Engineer: Which surface of the target does the binder cover?

Analyst: The target is a GIY-YIG nuclease family protein from a Betaproteobacteria bacterium. The binder, an 83-residue minibinder, lays two helices across a mostly helical surface, reaching neighbouring strands and loops. One part is rich in alanine and arginine, and another in alanine and valine. Every structure and binding effect here, however plausible, is computed rather than measured.

Engineer: The target sequence is: MAHLSTRALAARARAAKRWYVYLILCRRGAIYTGIARNVAVRYAQHVAGTGARYTHANPPSCLLVKFACLNQSEASRMEAAIKRLAASDKRKLVDKTGATVRKLLFG

The starting binder is: SKARKIRGALNPDANETEEDAREIAGEGPISEETRRELREIEATMLREAEDLKEFFPGDPEVQRVIDEYMARLRRFFRRLLAQ

Predicted complex (target, then binder):
Amino acid sequence: MAHLSTRALAARARAAKRWYVYLILCRRGAIYTGIARNVAVRYAQHVAGTGARYTHANPPSCLLVKFACLNQSEASRMEAAIKRLAASDKRKLVDKTGATVRKLLFG
Amino acid sequence: SKARKIRGALNPDANETEEDAREIAGEGPISEETRRELREIEATMLREAEDLKEFFPGDPEVQRVIDEYMARLRRFFRRLLAQ
């Protein structure tokens, strides 16, 4: 195993049910940040109105992005850092890789 | 609608899963160990999709969206593992 691509690492993280941090666009343009092992399931809970108090009051429009993390501790650190960002800065994360986001937040 | 929102989450998820599964399989013959890994990924995805239906009792449109997603994944893995 000399080298694995970022895509292969993400696939292995999903298979291992590793933690992700994710961003949801909600009604009125708000961005909800959360963490989960299975983002599609967690997003569905938000759509059903059973995910969080905030997304119950501000229904989801779409799932914007998710970033794979090594564990829950890293996902929680990323979640907290992203929540401190202004909304415009959160939106800039959507087209970036997890490695780039990690560098922006902690580098 | 809820069905549209769920399709919006599941279609990108299927795309990502298929792309990553190809990366895991690589370019050469698929080893027995890699075949087991790919089958486990498929089984996990299908199990979680089936469980997802529990959040939308009485919504046949969402049920169909989830079934389409599961069928797509089954077809993809069948083709991948036939190589």
């Amino acid at each position: 195993m000399a080298h694995l691509s970022t895509r292969a690492l993400a696939a292995r993280a999903r298979a291992a049910k590793r933690w992700y941090v994710y961003l949801i666009l909600c009604r009125r343009g708000a961005i909800y940040t959360g963490i989960a092992r299975n983002v599609a399931v967690r997003y569905a809970q938000h759509v059903a109105g059973t995910g969080a108090r905030y997304t119950h009051a501000n229904p989801p429009s779409c799932l914007l992005v998710k970033f794979a993390c090594l564990n829950q501790s890293e996902a929680s650190r990323m979640e907290a850092a992203i929540k401190r960002l202004a909304a415009s800065d959160k939106r800039k994360l959507v087209d970036k890789t997890g490695a780039t986001v990690r560098k922006l937040l902690f580098g | 609608s809820k069905a549209r929102k769920i399709r919006g989450a599941l279609n990108p998820d299927a795309n990502e899963t298929e792309e990553d599964a190809r990366e895991i399989a690589g370019e050469g013959p698929i080893s027995e160990e890699t075949r087991r890994e790919l089958r486990e990924i498929e089984a996990t995805m299908l199990r979680e999709a089936e469980d997802l239906k529990e959040f939308f009792p009485g919504d046949p449109e969402v049920q169909r969206v989830i079934d389409e997603y599961m069928a797509r994944l089954r077809r993809f893995f069948r083709r991948l593992l036939a190589q």

Is binding to the target enhanced by the D20S+I24A variant?

Analyst: No, it is predicted to be diminished. In the binder's first helix, D20 rests against target A11, and I24 against target A11 and R12. With both shortened, the binder has no reliable placement. Lost packing is a plausible cause, but neither replacement can be blamed individually. The starting design remains the running best.

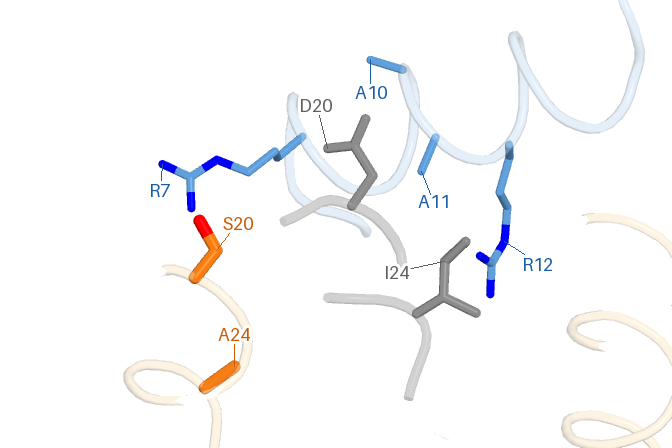
D20S+I24A is laid onto the earlier pose near target R7, A10, A11 and R12, with old side chains gray, new ones orange and target residues blue. Here and below, any dashes link polar atoms that lie close in one sampled model; the discussion ignores those that don't recur across predictions.

Engineer: I wonder if you could help me understand the effect of E48M on how well the binder recognises the target.

Analyst: Predicted recognition suffers badly. E48, in the binder's second helix, hydrogen bonds to target N38. Methionine has comparable reach but no carboxylate to accept that bond, which may be why the complex becomes uncertain.

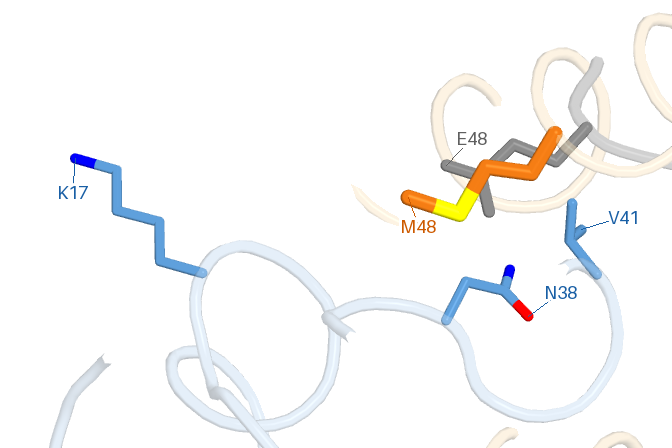
E48M is shown with target K17, N38 and V41.

Engineer: Tell me whether F56M leaves the binder binding the target better or worse than the running best.

Analyst: Much worse, by prediction. F56 sits in the loop after the binder's second helix, covering target A44, V47 and A48. No dependable arrangement emerges with methionine. I infer that a broad, rigid ring covers these small nonpolar residues better than a flexible chain does.

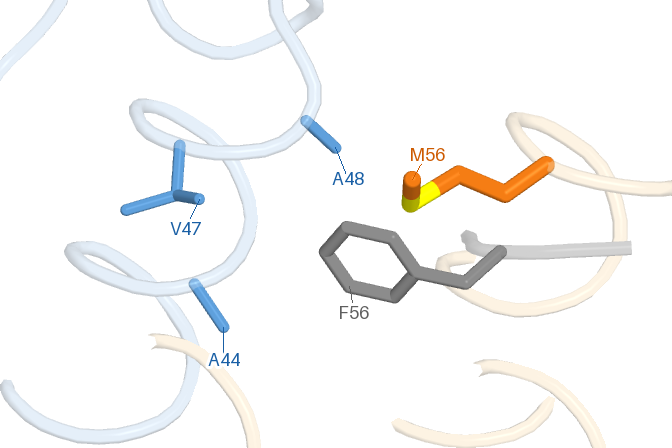
F56M is shown beside target A44, V47 and A48.

Engineer: If we swap in the D20P+L52V variant, does the binder hold onto the target any differently?

Analyst: Yes, it is expected to lose much of its hold, and its position is unresolved. Binder D20 touches target A11, while L52, in the second helix, meets target V41 and A44. Proline could disrupt the first helix and valine could fall short of the surface, but this pairing cannot separate those effects.

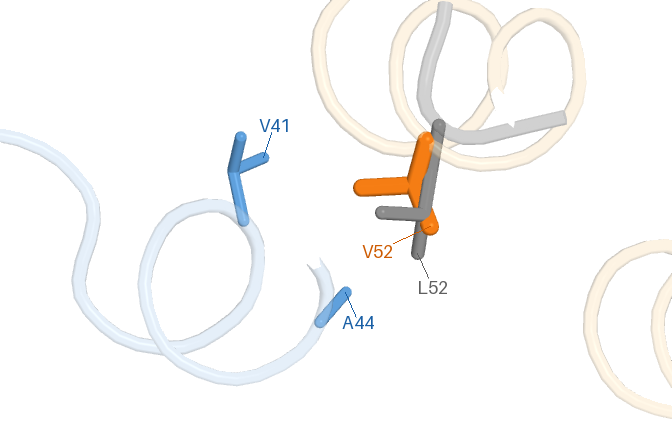
L52V is overlaid on the earlier pose beside target V41 and A44.

Engineer: Suppose E48A were introduced into the binder. What would happen to its binding?

Analyst: It would probably weaken. Alanine suits a helix, but its methyl group cannot replace the hydrogen bond to target N38, and the model finds no convincing fit. Losing the polar tip seems costly even when nothing bulky takes its place.

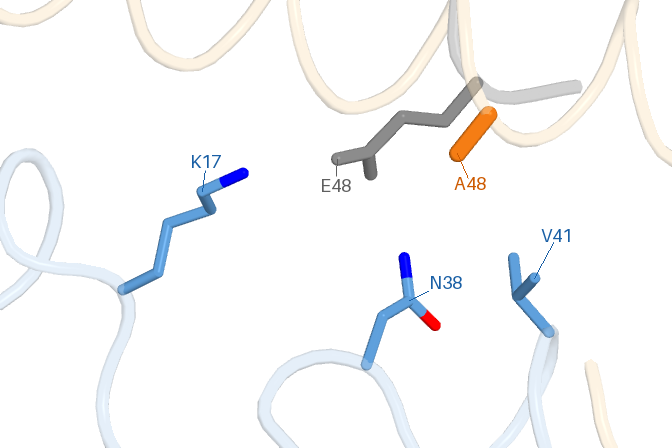
E48A appears with target K17, N38 and V41.

Engineer: Is binding enhanced by T17Q?

Analyst: No, computed binding is diminished. T17, in the binder's first helix, has no persistent contact with the target, yet glutamine there leaves the docking uncertain. The contacts don't explain this result.

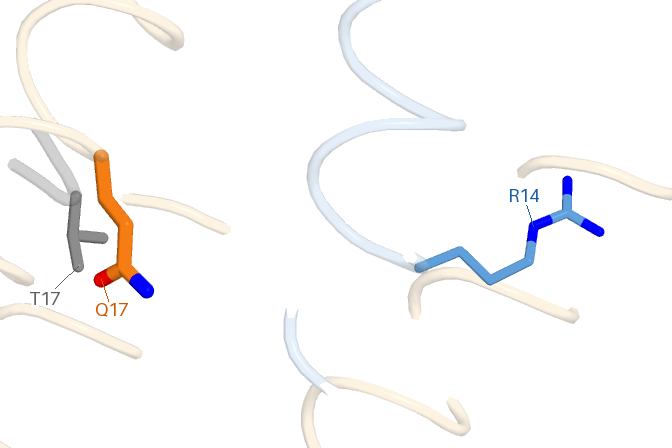
T17Q is shown near target R14.

Engineer: Could you help me understand how K5Y affects recognition?

Analyst: Recognition suffers in the prediction. K5, early in the binder's first helix, lies against target V47 and hydrogen bonds to the backbone of target P60. The tyrosine variant has no trustworthy pose. Its stiff ring may be unable to combine packing and hydrogen bonding as a slender chain can.

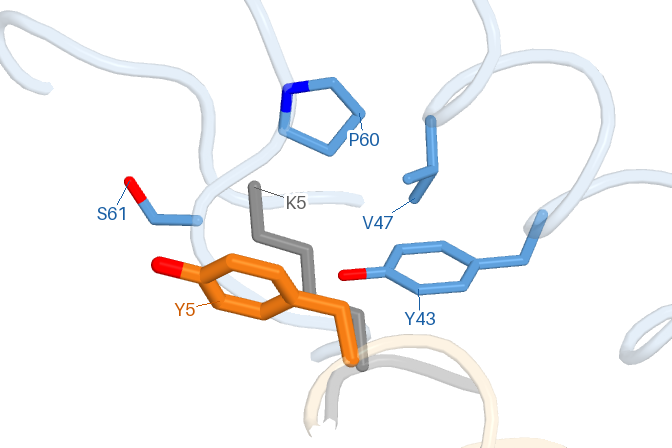
K5Y is shown among target Y43, V47, P60 and S61.

Engineer: Tell me whether E48K leaves binding better or worse than the running best.

Analyst: Far worse, as modelled, with no settled placement. Lysine reverses the charge and offers only a donor where glutamate accepts a hydrogen bond from target N38. Target K17 is also nearby, so repulsion may contribute.

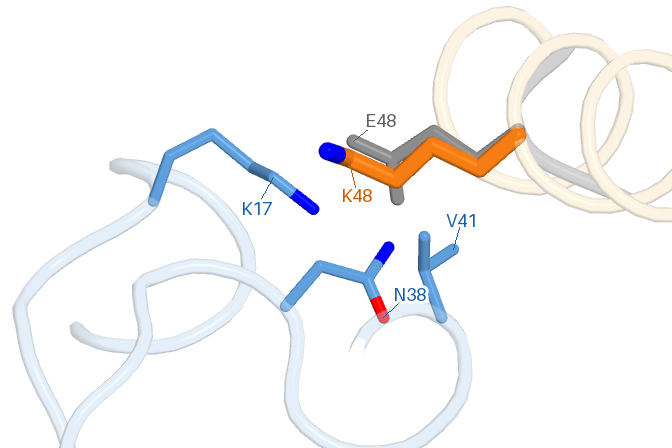
E48K is laid onto the earlier pose near target K17, N38 and V41.

Engineer: If we swap in K5Q, does the binder hold on any differently?

Analyst: Yes, it is predicted to hold on far better. Glutamine keeps the packing against target V47 and hydrogen bonds to target Y43, where lysine bonds to the P60 backbone. Elsewhere, binder E37 gains packing against its salt-bridge partner, target R12. A neutral amide on a flexible stem can both donate and accept hydrogen bonds, which seems to suit this partly polar spot. This variant becomes the running best.

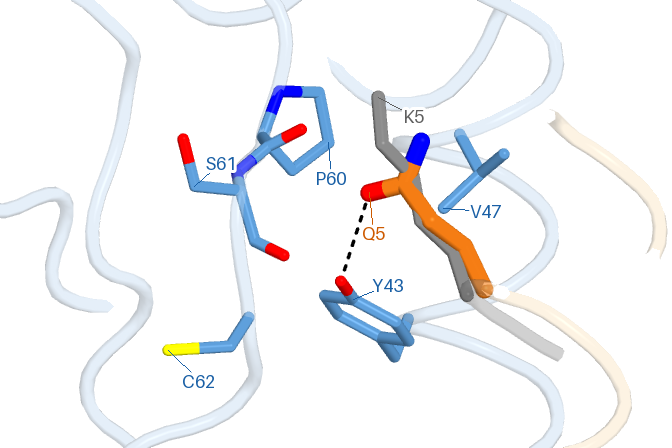
K5Q is shown with target Y43, V47, P60, S61 and C62.

Engineer: Suppose E48N were introduced on top of that. What would happen?

Analyst: Binding would probably weaken. Asparagine only grazes target N38 and V41, and the hydrogen bond to N38 is gone. Polarity alone appears insufficient. Taken with methionine, alanine and lysine, this suggests the position needs glutamate's reach together with its acceptor group, and perhaps its charge.

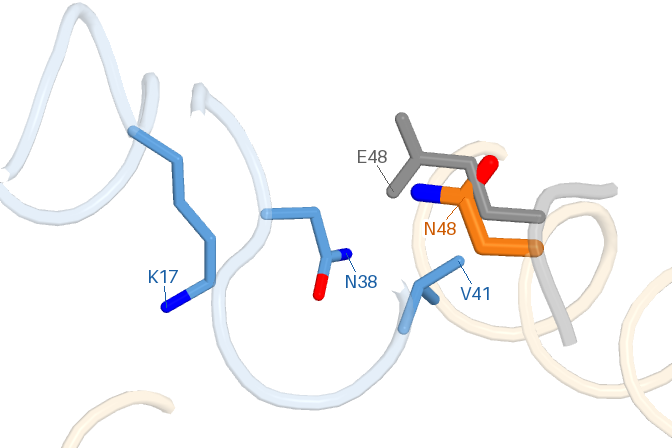
E48N appears beside target K17, N38 and V41.

Engineer: Is binding enhanced by the L52S variant?

Analyst: No, it is predicted to be greatly diminished. In the running best, binder L52 leans on target V41. With small, polar serine, the model cannot place the binder with any assurance. Leucine's length and nonpolar surface probably both help here.

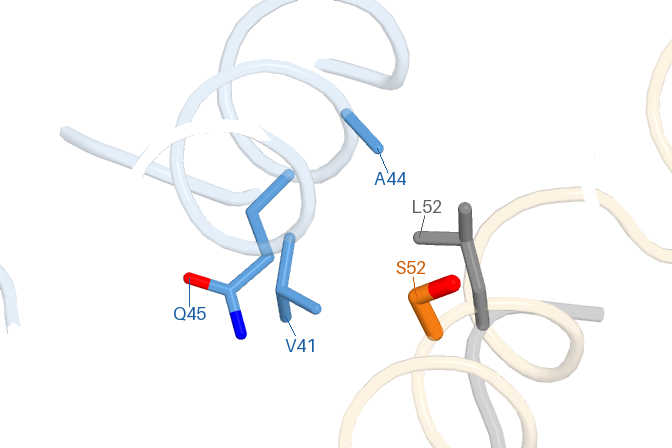
L52S is shown with target V41, A44 and Q45.

Engineer: I wonder what I6F does to recognition.

Analyst: Modelled recognition suffers severely. I6, in the binder's first helix, sits against target A44, and phenylalanine leaves no clear binding arrangement. Both are hydrophobic, so shape is the likelier problem. A helix lying close to an alanine may have little room for a ring.

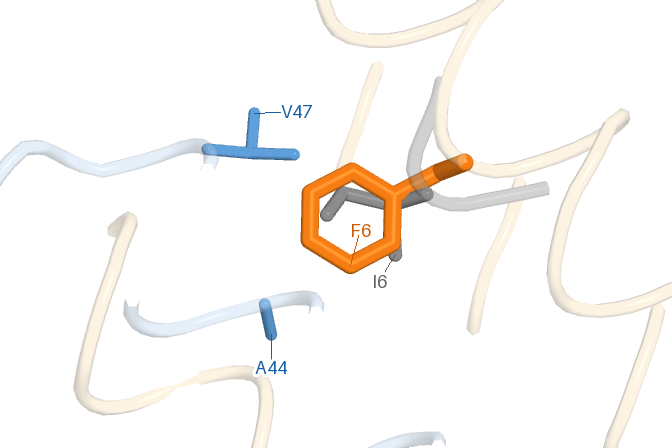
I6F is shown facing target A44 and V47.

Engineer: Tell me whether I6N+I24T leaves binding better or worse than the running best.

Analyst: The prediction is much worse, with no reliable docking. Binder I6 covers target A44, and I24 covers target A11 and R12. Both replacements put polar groups where hydrocarbon meets the target. Burying such groups without partners is generally costly, though either replacement or both could be responsible.

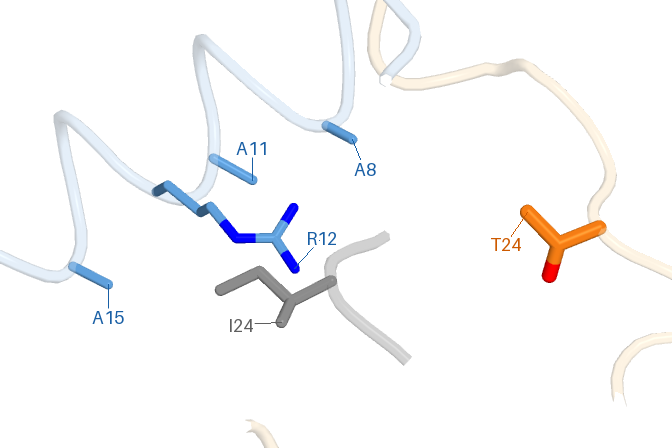
I24T is overlaid on the earlier pose near target A8, A11, R12 and A15.

Engineer: If we swap in I6V+A49L, does the binder's hold change?

Analyst: Yes, it is expected to hold on better. Binder I6 touches target A44, while the smaller valine meets both A44 and V47, perhaps by seating more snugly. Position 49, in the binder's second helix, makes no lasting target contact as alanine or leucine, although leucine might affect the binder's own packing. The credit belongs to the pair, and both carry forward with K5Q in the running best.

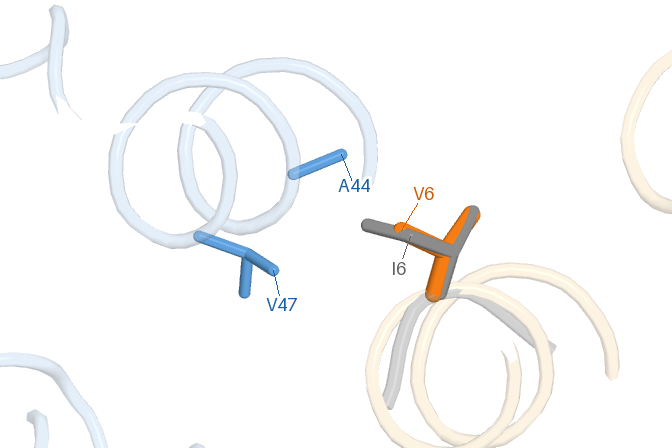
I6V is shown facing target A44 and V47.

Engineer: Suppose E16N+L52A were introduced. What would happen to binding?

Analyst: It would probably weaken sharply. E16, in the binder's first helix, forms a salt bridge with target K66, and binder L52 now rests on target A44. Asparagine removes the charge, alanine removes most of the nonpolar side chain, and the complex is left ill-defined. This fits the serine result at position 52, but the individual costs are unknown.

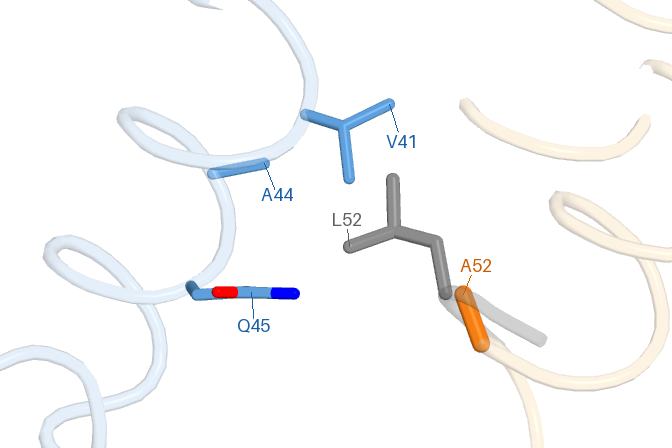
L52A is laid onto the earlier pose beside target V41, A44 and Q45.

Engineer: Is binding enhanced by F55H?

Analyst: Yes, predicted binding is enhanced. F55, at the end of the binder's second helix, lies against target Q45 and T50. Histidine keeps a ring against Q45 and adds a hydrogen bond to T50, so a polar ring seems a better match for these polar neighbours. Binder D13 also gains a salt bridge with target K17, while binder F56 loses contact with target V47. F55H joins the running best.

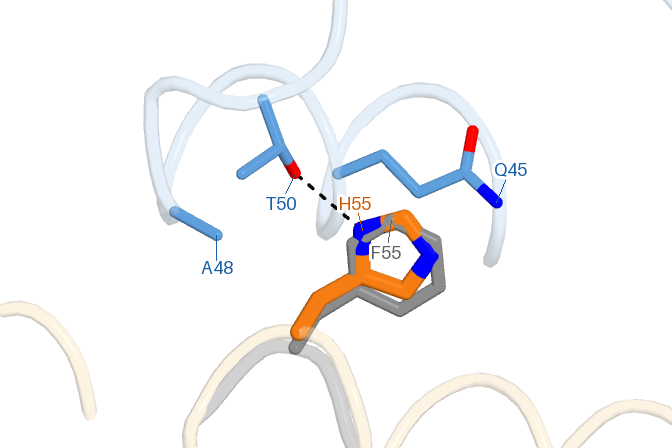
F55H is shown with target Q45, A48 and T50.

Engineer: Could you help me understand the effect of Q5L on recognition?

Analyst: Computed recognition suffers greatly. In the running best, binder Q5 hydrogen bonds to both target Y43 and the P60 backbone, and touches V47. Leucine keeps only the V47 contact, and the binder shifts. Its D13 loses target K17 and A40, and its E16 loses target K66, while its I41 picks up target A13. The amide's hydrogen bonds apparently help keep the first helix aligned.

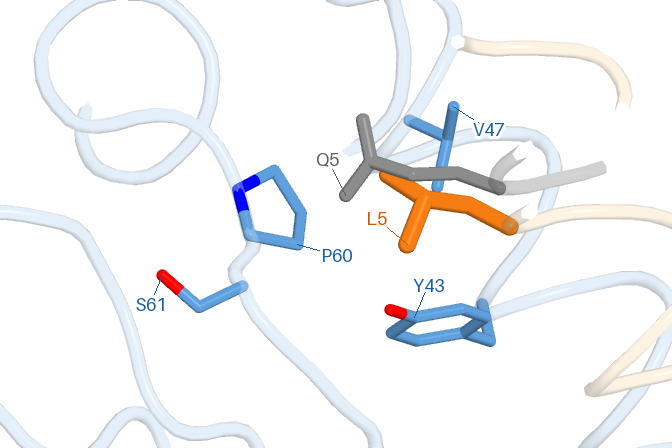
Q5L is shown among target Y43, V47, P60 and S61.

Engineer: Tell me whether E16V+E23L leaves binding better or worse than the running best.

Analyst: Far worse, according to the prediction. Binder E16 pairs with target K66, while E23, further along the first helix, forms a salt bridge with target R7 and packs against R7 and A11. The nonpolar replacements lose both bridges and the binder moves, with V16 just brushing target L9 and R12, and L23 making no consistent contact. Binder D13 loses target K17 and A40, and binder D20 loses target R14. New contacts, including binder E37 with target R14, appear not to compensate. The acids may help fix the alignment, though this variant doesn't isolate either.

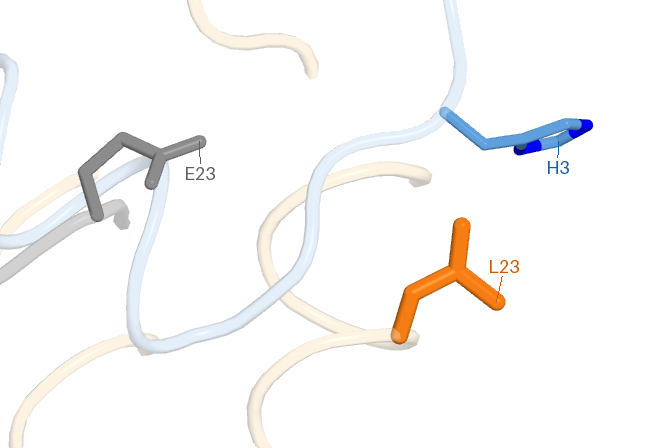
E23L is shown near target H3, with the old binder laid onto the new pose.

Engineer: If we swap in E23D, does the binder hold on any differently?

Analyst: Yes, it is predicted to lose much of its hold. Aspartate keeps the charge and the contact with target A11, but pairs with target R14 instead of R7. Binder D20 loses its packing against target A11 and R14, and binder D13 loses its bridge to target K17, although binder F56 regains target V47. I infer that glutamate's extra methylene lets it reach R7 and leave R14 to D20. The running best is unchanged.

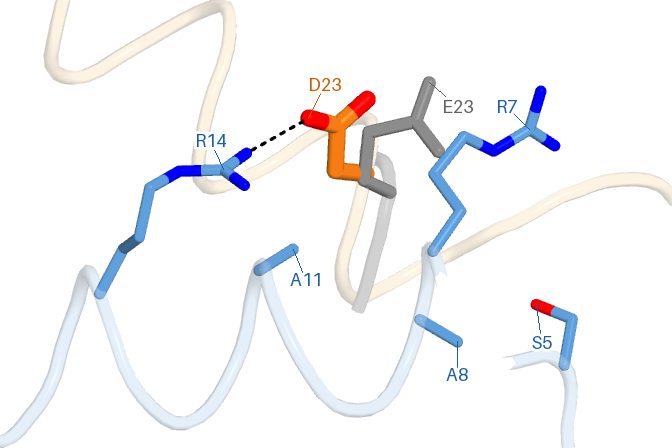
E23D is shown with target S5, R7, A8, A11 and R14.

Engineer: Which design comes out best overall?

Analyst: The one carrying K5Q+I6V+A49L+F55H. It is predicted to bind far better than the starting design, with a confidently modelled interface.

Its sequence is: SKARQVRGALNPDANETEEDAREIAGEGPISEETRRELREIEATMLRELEDLKEHFPGDPEVQRVIDEYMARLRRFFRRLLAQ

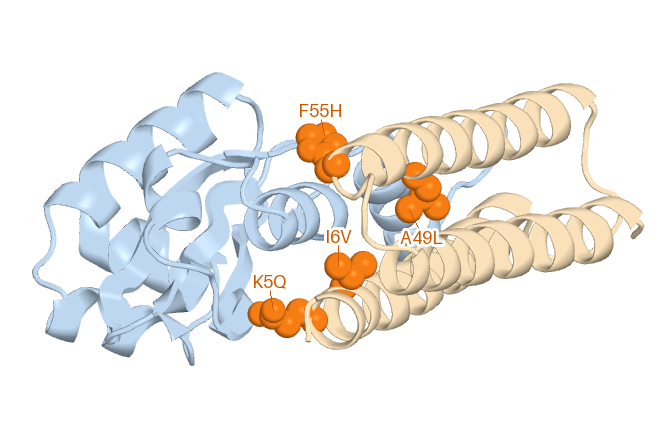
The whole final complex is shown with the target pale blue, the binder pale orange and the side chains that differ from the start as orange spheres.

Engineer: So what does this target want from a binder?

Analyst: The predictions favor nonpolar side chains of the right size over the target's alanine and valine patch. That means phenylalanine at binder position 56 against target A44 and A48, and leucine at 52 and a compact branched residue at 6 against A44. Valine at 6 is supported only together with leucine at 49.

Around that patch, they favor well-placed hydrogen bonds: binder Q5 to target Y43 and the P60 backbone, binder H55 to target T50, and binder E48 to target N38.

The target's basic residues are met by acids, with binder D13, E16, D20, E23 and E37 pairing with target K17, K66, R14, R7 and R12 respectively. Binder I24 adds packing on target A11 and R12. Among these, only position 23 is changed alone, and it favors glutamate's full length.

The replacements to avoid, as modelled, are a ring at 6, tyrosine or leucine at 5, a small side chain at 52, methionine at 56, glutamine at 17, and shorter, nonpolar or positive substitutes for E48. Throughout, the predictions favor matching reach and shape as well as charge and polarity.